Mutating an antibody Fv against a bacterial ATPase

The target was a bacterial ATPase: MNNTELSHLILSDHSRIEAAISTGAAWEVWFQVEFLMLLRAAHLGVAREVPYPPPNQALHLDVLARHNVESYAIEVKVESATNAGNKLLAETRKDIEKIAKYTEPVDARWVVSLAYSDVAKHSLRGFTVQNNGHAIYHESGAIGCMIVTV

The starting Fv, numbered sequentially along each chain: VH: QVQLQQSGPRLVRPSQTLSLTCAISGDSVSNTDAGWSWIRQSPSRGLEWLGRTLYRSGWNDDYAVSVKSRITVNPDTSRNQFTLQLNSVTPEDTALYYCARNNYASDTIGHYFDYWGQGTLVTVSS VL: QSALTQPASVSGSPGQSITISCTGTSSQRHSLAFASWYQQHPDKAPKVLLYELSKRPSGVSSRFSGSKSGNTASLTISGLQAEDQADYHCSSLLILLGVVFGGGTKLTVL

Predicted starting complex, target first:
């Protein structure tokens, strides 16, 4: 699996994501579970909340995914009431710093950032332009998805 | 052929603003396949990228962390040029300043500088 | 200190091949896949030799080649010539740090 395929897998679910957002609930917790289910439906093995290697054992990786002989370390950040607008990118940068500490041998280290507001989507598009070669950005419906390879 | 011609003062006093201009021929500052950067060189720090402006659905600016609080890179489409403004300079800002074009063509991954100005040696001194 | 490390100097004789390294941290391993290299003669602006690790712009000799292993990018100059005597700089877009240049390497042709 590559970063474009991961982006398309997530965005294939944009209608359910939009519906979850429209409830006004804390959809970020729901998405942590939904994402694992999307990966499993795509025939990936998944583990959640995986400890980082020493000396960072107190940190936990959101998802470790496996497909055949390949493995992918994934951190996920979603836009919410507490990290709305431009704050989403700031929190995404912290996840980039965090996943850089995941030194286990994996085939990819990905940070996924999901936005629904126009302000947040604009900031992710700008980051993608600034980081050509690291970041990709796609939209479906109201949902913007950026994936950063670290 | 793309050419970049620099102009601006060579001596600036501490605490003042350093302003340099880069005139573009053979390309447009609004070319969506290009970015427009300032880079400086000193014996102690070598080559140092300072910042860039580019046009993709509006102007997108990116600045080096070391100067981010003091720098502005401004495009001027009417004169087909771009400028560096570096505020509150100190003697540590003494360097040879270059403007350069980033290549951002749609089939290019990463960043590289394919055309450079002639360089302007700027001294910051009382 | 630059986040990209180059040897301060290298030397070689005409006709030999030499290699200049550019090393980032393990956090920058992906960044080095897009490294670029610049040649700078005294009192001249840098000139791009390679981009996207190993691609040559039009007019650059095939004697210049690029490769990567882990978090180290390498420039190889084959068939060394007197005019190759210059400073060599690596650069890449480093995630969260922006565009960074290595400290530079002085190549001496003996």
């Amino acid at each position: 699996m590559n970063n474009t395929e991961l982006s398309h897998l997530i965005l294939s679910d944009h209608s359910r994501i939009e519906a979850a957002i429209s409830t006004g609930a804390a959809w970020e917790v729901w998405f942590q579970v939904e994402f694992l289910m999307l990966l499993r439906a795509a025939h990936l093995g998944v583990a959640r909340e995986v400890p980082y290697p020493p000396p960072n054992q107190a940190l936990h990786l959101d998802v470790l995914a496996r497909h055949n002989v390949e493995s992918y370390a994934i951190e996920v950040k979603v836009e919410s009431a507490t990290n709305a607008g431009n704050k989403l990118l700031a929190e995404t940068r912290k996840d980039i710093e965090k996943i850089a500490k995941y030194t286990e041998p994996v085939d990819a280290r990905w940070v996924v950032s999901l936005a629904y507001s126009d302000v947040a989507k604009h900031s992710l598009r700008g980051f993608t332009v600034q980081n050509n070669g690291h970041a990709i950005y796609h939209e479906s419906g109201a949902i913007g998805c950026m994936i950063v390879t670290v | 052929q793309v050419q970049l011609q620099q102009s601006g003062p060579r001596l600036v006093r501490p605490s003042q603003t350093l302003s340099l201009t880069c005139a573009i021929s053979g390309d447009s500052v609004s070319n969506t396949d290009a970015g427009w950067s300032w880079i400086r060189q000193s014996p102690s720090r070598g080559l140092e990228w300072l910042g860039r402006t580019l046009y993709r659905s509006g102007w997108n600016d990116d600045y080096a962390v070391s100067v981010k609080s003091r720098i502005t890179v401004n495009p001027d489409t009417s004169r087909n040029q771009f400028t560096l403004q570096l505020n509150s300079v100190t003697p540590e800002d003494t360097a040879l300043y270059y403007c350069a074009r980033n290549n951002y063509a749609s089939d290019t991954i990463g960043h590289y500088f394919d055309y450079w100005g002639q360089g302007t040696l700027v001294t910051v001194s009382s | 200190q630059s986040a990209l490390t180059q040897p301060a100097s290298v030397s070689g004789s005409p006709g030999q091949s030499i290699t200049i390294s550019c090393t980032g941290t393990s956090s920058q391993r992906h960044s080095l896949a897009f490294a670029s290299w610049y040649q700078q003669h005294p009192d001249k602006a840098p000139k791009v030799l390679l981009y996207e690790l190993s691609k040559r712009p039009s007019g650059v000799s095939s004697r210049f080649s690029g490769s990567k292993s882990g978090n180290t990018a390498s420039l190889t100059i084959s068939g060394l010539q007197a005019e190759d005597q210059a400073d060599y700089h690596c650069s890449s877009l480093l995630i969260l740090l922006g565009v960074v240049f290595g400290g530079g390497t002085k190549l001496t042709v003996l």

All structures and binding effects described here were computed, and none was measured experimentally.

1. The first design combined light-chain R29→V and L96→Y, and was predicted to weaken binding sharply. It could not be placed reliably on the target. Removing R29 took a positive charge away from target R109, which should have been harmless. The likelier culprit was L96→Y, since the leucine had nestled among target R93, I96, E97 and F127, where a rigid aromatic ring may not fit.

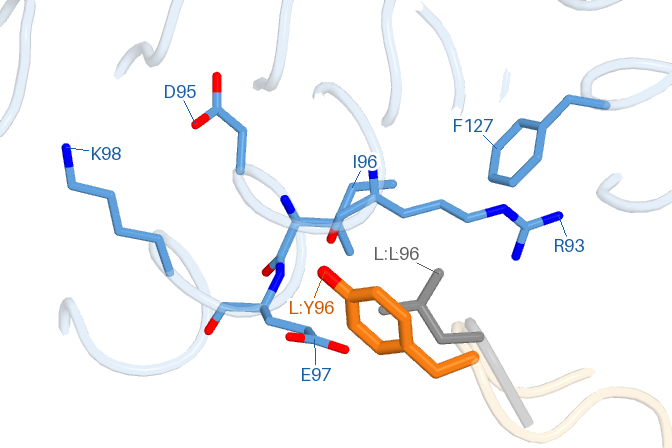
Light-chain L96→Y laid onto the earlier pose, with the old side chain gray, the new one orange, and target residues including R93, I96, E97 and F127 blue. Only one of the repeated predictions is pictured each time, with dashes for its possible hydrogen bonds; the text follows the consensus of the predictions, so the two can differ.

2. With heavy-chain Y104→M and light-chain H30→R, the modelled interface improved, and this became the parent sequence. Like the histidine, R30 hydrogen-bonded to the backbone of target G133 and lay against T149, but it also hydrogen-bonded to H134, plausibly through its longer reach. Position 104 stayed peripheral. Heavy-chain R52 gained hydrogen bonds to target Q130, while heavy-chain D61 and light-chain S26 lost theirs to Q130 and R109, respectively. Neither mutation could be credited alone.

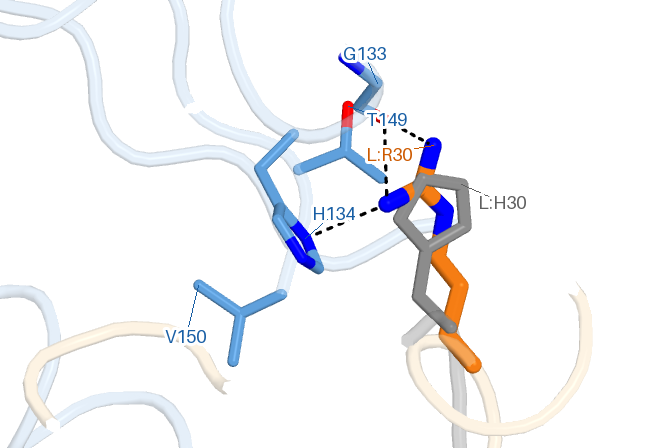
Light-chain H30→R beside target G133, H134, T149 and V150.

3. Heavy-chain D107→S with light-chain Q28→N and R30→H weakened predicted binding. Positions 107 and 28 made no lasting contact before or after. The restored histidine lay against target H134 without hydrogen-bonding to it, and heavy-chain G110 lost a backbone hydrogen bond to target N132. This suggested a preference for arginine, which was retained.

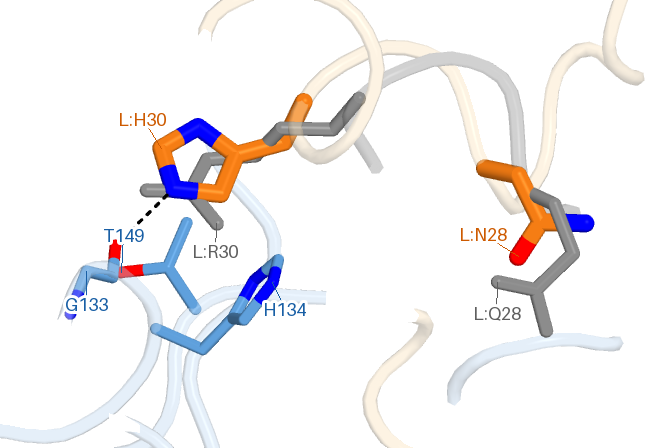
Light-chain R30→H and Q28→N with target G133, H134 and T149.

4. When light-chain R30→H was paired with L96→P, the modelled interface deteriorated badly, leaving no dependable pose. The histidine had been compatible with docking before, so suspicion fell on the proline. Its ring constrains the backbone and probably could not replace leucine's reach toward target R93, I96 and E97.

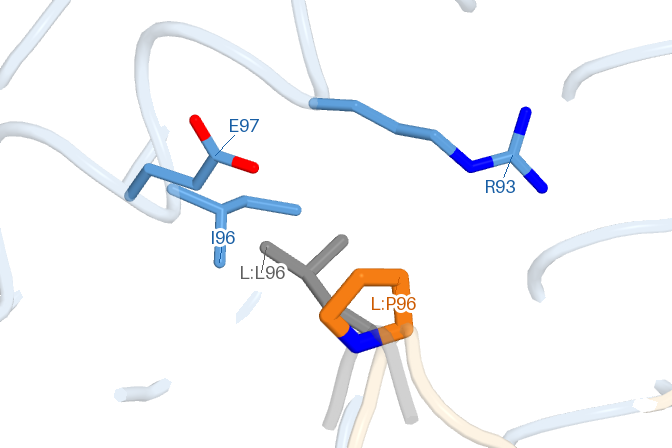
Light-chain L96→P laid onto the earlier pose beside target R93, I96 and E97.

5. Heavy-chain L54→F and I109→V, together with light-chain L93→E, were predicted to weaken binding greatly, and no convincing complex emerged. In the parent sequence, L54 rested on target V129 and Q130, while I109 only grazed the surface. L93 lay against target N131 and H134, with a backbone hydrogen bond to the latter. Burying a carboxylate there could be costly, although the bulkier F54 may also have contributed.

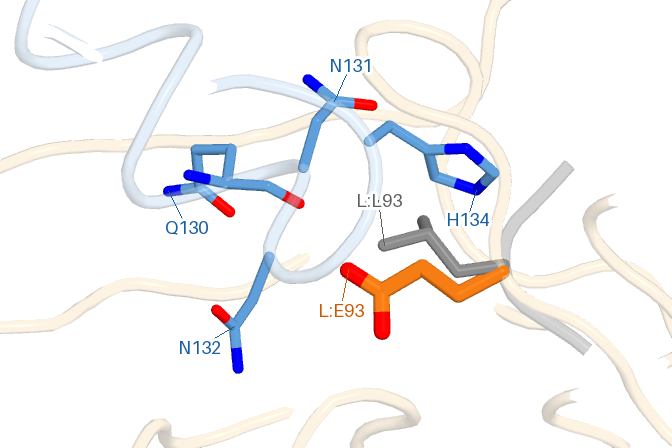
Light-chain L93→E laid onto the earlier pose near target Q130, N131, N132 and H134.

6. Heavy-chain L54→I and light-chain I95→L were predicted to strengthen binding, and both entered the parent sequence. L95 kept the isoleucine's contacts with target I96, F127, H134 and V148, and also reached N131 and V150. Moving the branch one carbon outward apparently suited this largely hydrophobic patch, though the mutation was not tested alone. I54 stayed on target V129 but left Q130, and heavy-chain G110 lost its hydrogen bond to target N132.

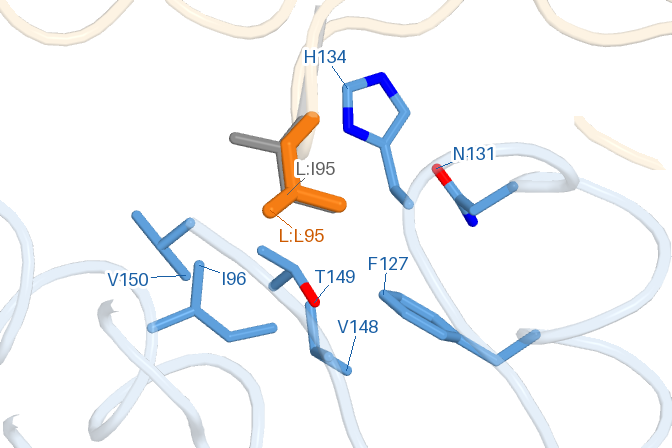
Light-chain I95→L among target I96, F127, N131, H134, V148 and V150.

7. The modelled interface deteriorated severely with heavy-chain H111→E and light-chain L96→G. The Fv adopted a different pose, with E111 brushing target T4 and H8, and G96 making a backbone hydrogen bond to target E5. Glycine removed the side chain that had covered target R93, I96 and E97, probably releasing an anchor. H111 had only skirted target V129, Q130 and N132, but a negative charge there might also have mattered.

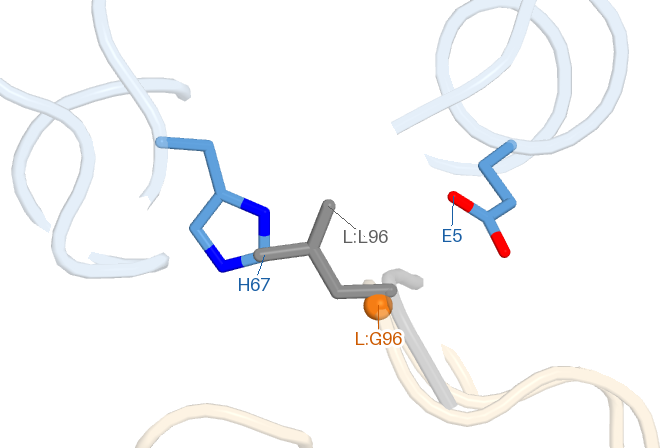
Light-chain L96→G near target E5 and H67, with the old binder laid onto the new pose.

8. A design carrying heavy-chain I54→V and light-chain R30→G was predicted to weaken binding markedly, and its position on the target was uncertain. Valine offered less surface for target V129. Glycine was the more drastic change, as it removed the arginine that had engaged target G133 and T149 and may have loosened CDR-L1.

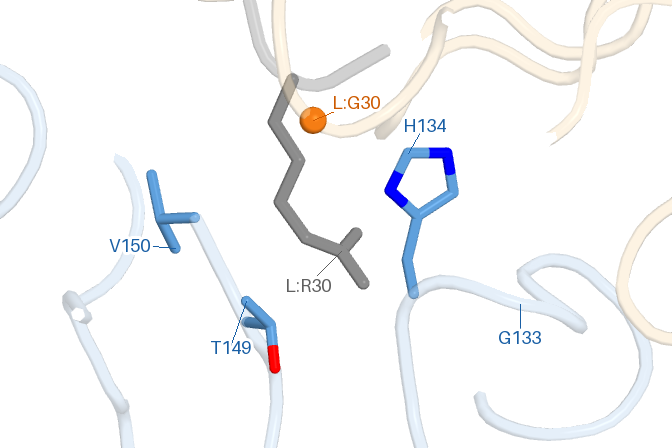
Light-chain R30→G with target G133, H134, T149 and V150.

9. With heavy-chain R52→Y and R56→V, the modelled interface deteriorated. R52 had hydrogen-bonded to both the backbone and side chain of target Q130, whereas tyrosine merely leaned on it, and heavy-chain N60 exchanged its bond to Q130 for one to H122. V56 kept target V129 and added H122 and R125, and CDR-H3 gained contacts too. The lost bonds to Q130 may have outweighed these gains, but the contacts did not settle it.

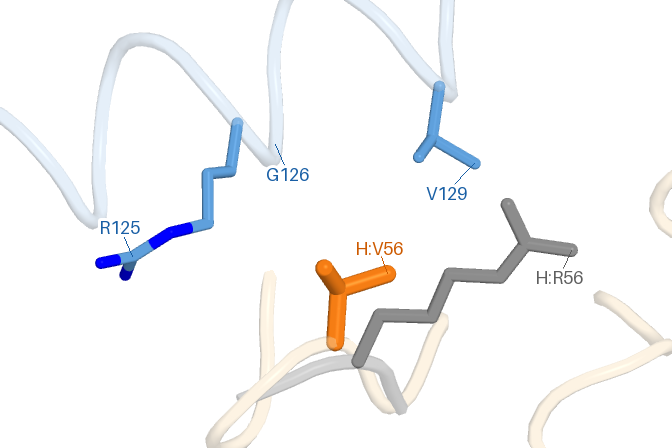
Heavy-chain R56→V near target R125, G126 and V129, with the old binder laid onto the new pose.

10. Light-chain F34→Y and L95→I weakened predicted binding substantially. F34 had rested on target G133 and H134, but tyrosine found no stable partner, and I95 retained only H134 from the hydrophobic patch. Isoleucine had covered much more of that patch in earlier designs, so the added hydroxyl at 34 may have displaced the light chain.

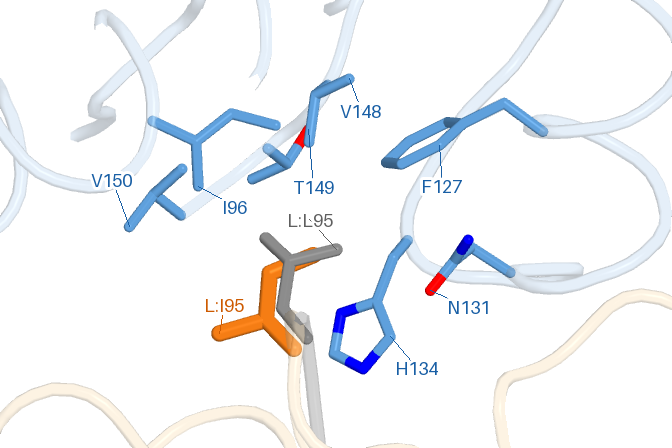
Light-chain L95→I among target I96, F127, N131, H134, V148 and V150.

11. Heavy-chain I54→Y and I109→T made the modelled interface deteriorate steeply, with no trustworthy pose. I54 had sat on target V129, while I109 had just brushed G133. As in design 5, an aromatic at 54 came with a smaller residue at 109, so crowding near V129 could not be separated from a disturbance of CDR-H3.

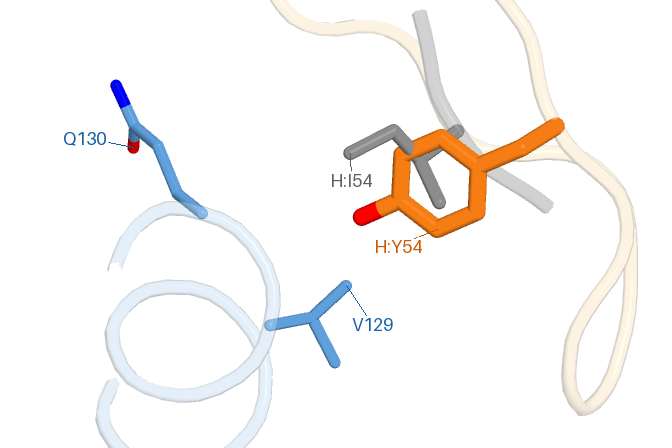
Heavy-chain I54→Y beside target V129 and Q130.

12. Heavy-chain I54→T and R56→A were predicted to weaken binding, so design 6 remained the parent sequence. Threonine traded contact with target V129 for a hydrogen bond to Q130, while alanine still touched V129. Heavy-chain S57 and N60 gained hydrogen bonds to target H122, but light-chain L95 slipped off target N131. The new polar contacts apparently did not repay the lost packing.

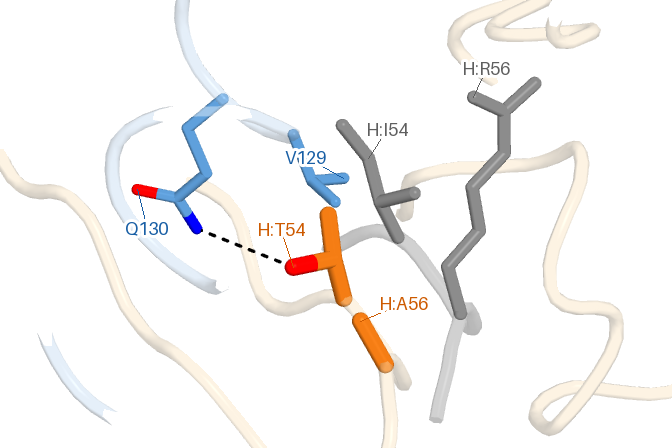
Heavy-chain I54→T and R56→A with target V129 and Q130.

13. With heavy-chain R52→T, G58→S and N60→Y, the modelled interface improved, and all three mutations were carried forward. Y60 preserved the backbone hydrogen bond to target Q130 and spread over H122, R125 and G126, where the glycine plausibly left room for a ring. T52 made only a backbone hydrogen bond to Q130, so arginine was not essential, and S58 hardly reached H122. Heavy-chain G110 also gained hydrogen bonds to target N132. The tyrosine seemed the likeliest contributor, but was not isolated.

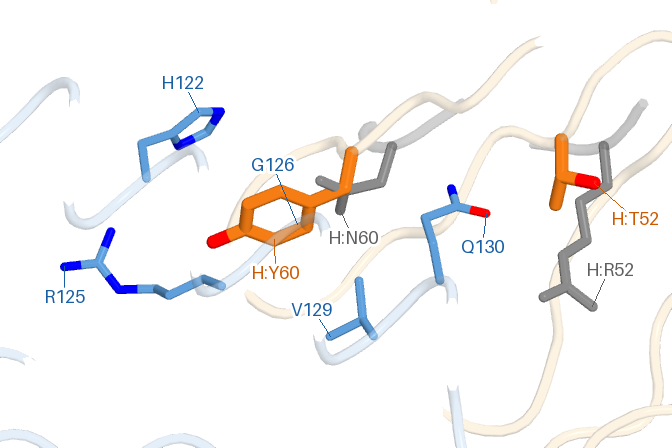
Heavy-chain N60→Y and R52→T with target H122, R125, G126, V129 and Q130.

14. Heavy-chain R56→E with light-chain L96→S was predicted to weaken binding considerably. Glutamate still lay against target V129, as arginine had, but serine scarcely reached target R93, I96 and E97, and light-chain L93 lost its backbone hydrogen bond to target H134. Losing leucine's nonpolar bulk was the simplest explanation, although the charge reversal could have added to it.

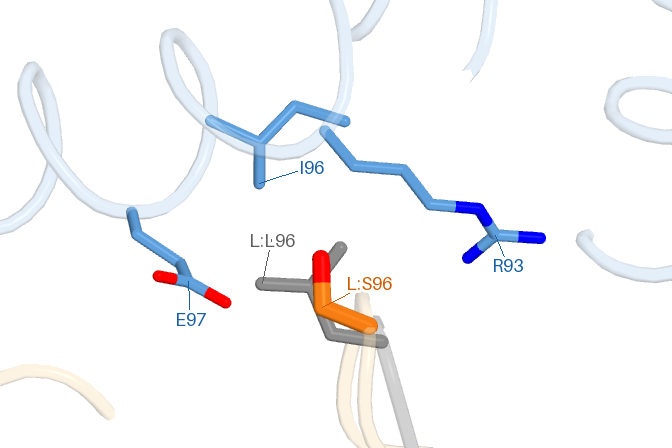
Light-chain L96→S beside target R93, I96 and E97.

Design 13 was the best overall, with a confidently modelled interface and much stronger predicted binding than the start. It carried heavy-chain R52→T, L54→I, G58→S, N60→Y and Y104→M, and light-chain H30→R and I95→L.

Its sequence was: VH: QVQLQQSGPRLVRPSQTLSLTCAISGDSVSNTDAGWSWIRQSPSRGLEWLGTTIYRSSWYDDYAVSVKSRITVNPDTSRNQFTLQLNSVTPEDTALYYCARNNMASDTIGHYFDYWGQGTLVTVSS VL: QSALTQPASVSGSPGQSITISCTGTSSQRRSLAFASWYQQHPDKAPKVLLYELSKRPSGVSSRFSGSKSGNTASLTISGLQAEDQADYHCSSLLLLLGVVFGGGTKLTVL

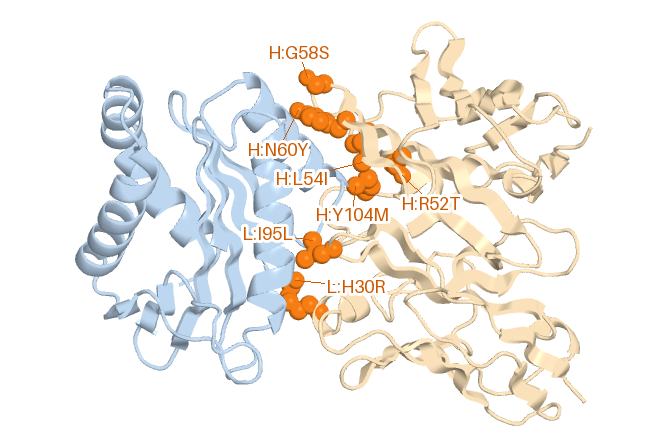
The final complex, with the target pale blue, the binder pale orange and the side chains that differ from the start as orange spheres.

For this target, the predictions favored leucines at light-chain 93, 95 and 96, lying respectively against target N131 and H134, the hydrophobic patch around F127 and V148, and the helix bearing R93, I96 and E97. Beside them, they favored light-chain phenylalanine at 34 on target H134, and a long hydrogen-bond donor, arginine, at 30, whose backbone partner ended up being target T149. On the heavy chain, they favored an aliphatic residue at 54 on target V129, tyrosine at 60 over H122, R125 and G126, and backbone hydrogen bonds from positions 52 and 60 to Q130 and from 108 and 110 to N132.

Because mutations always came in groups, the warnings remain inferences. The most consistent was against replacing light-chain L96, where aromatic, proline, glycine and small polar substitutes all accompanied large predicted losses. The predictions also disfavored designs with a charge at light-chain 93, glycine at light-chain 30, tyrosine at light-chain 34, or an aromatic or smaller side chain at heavy-chain 54.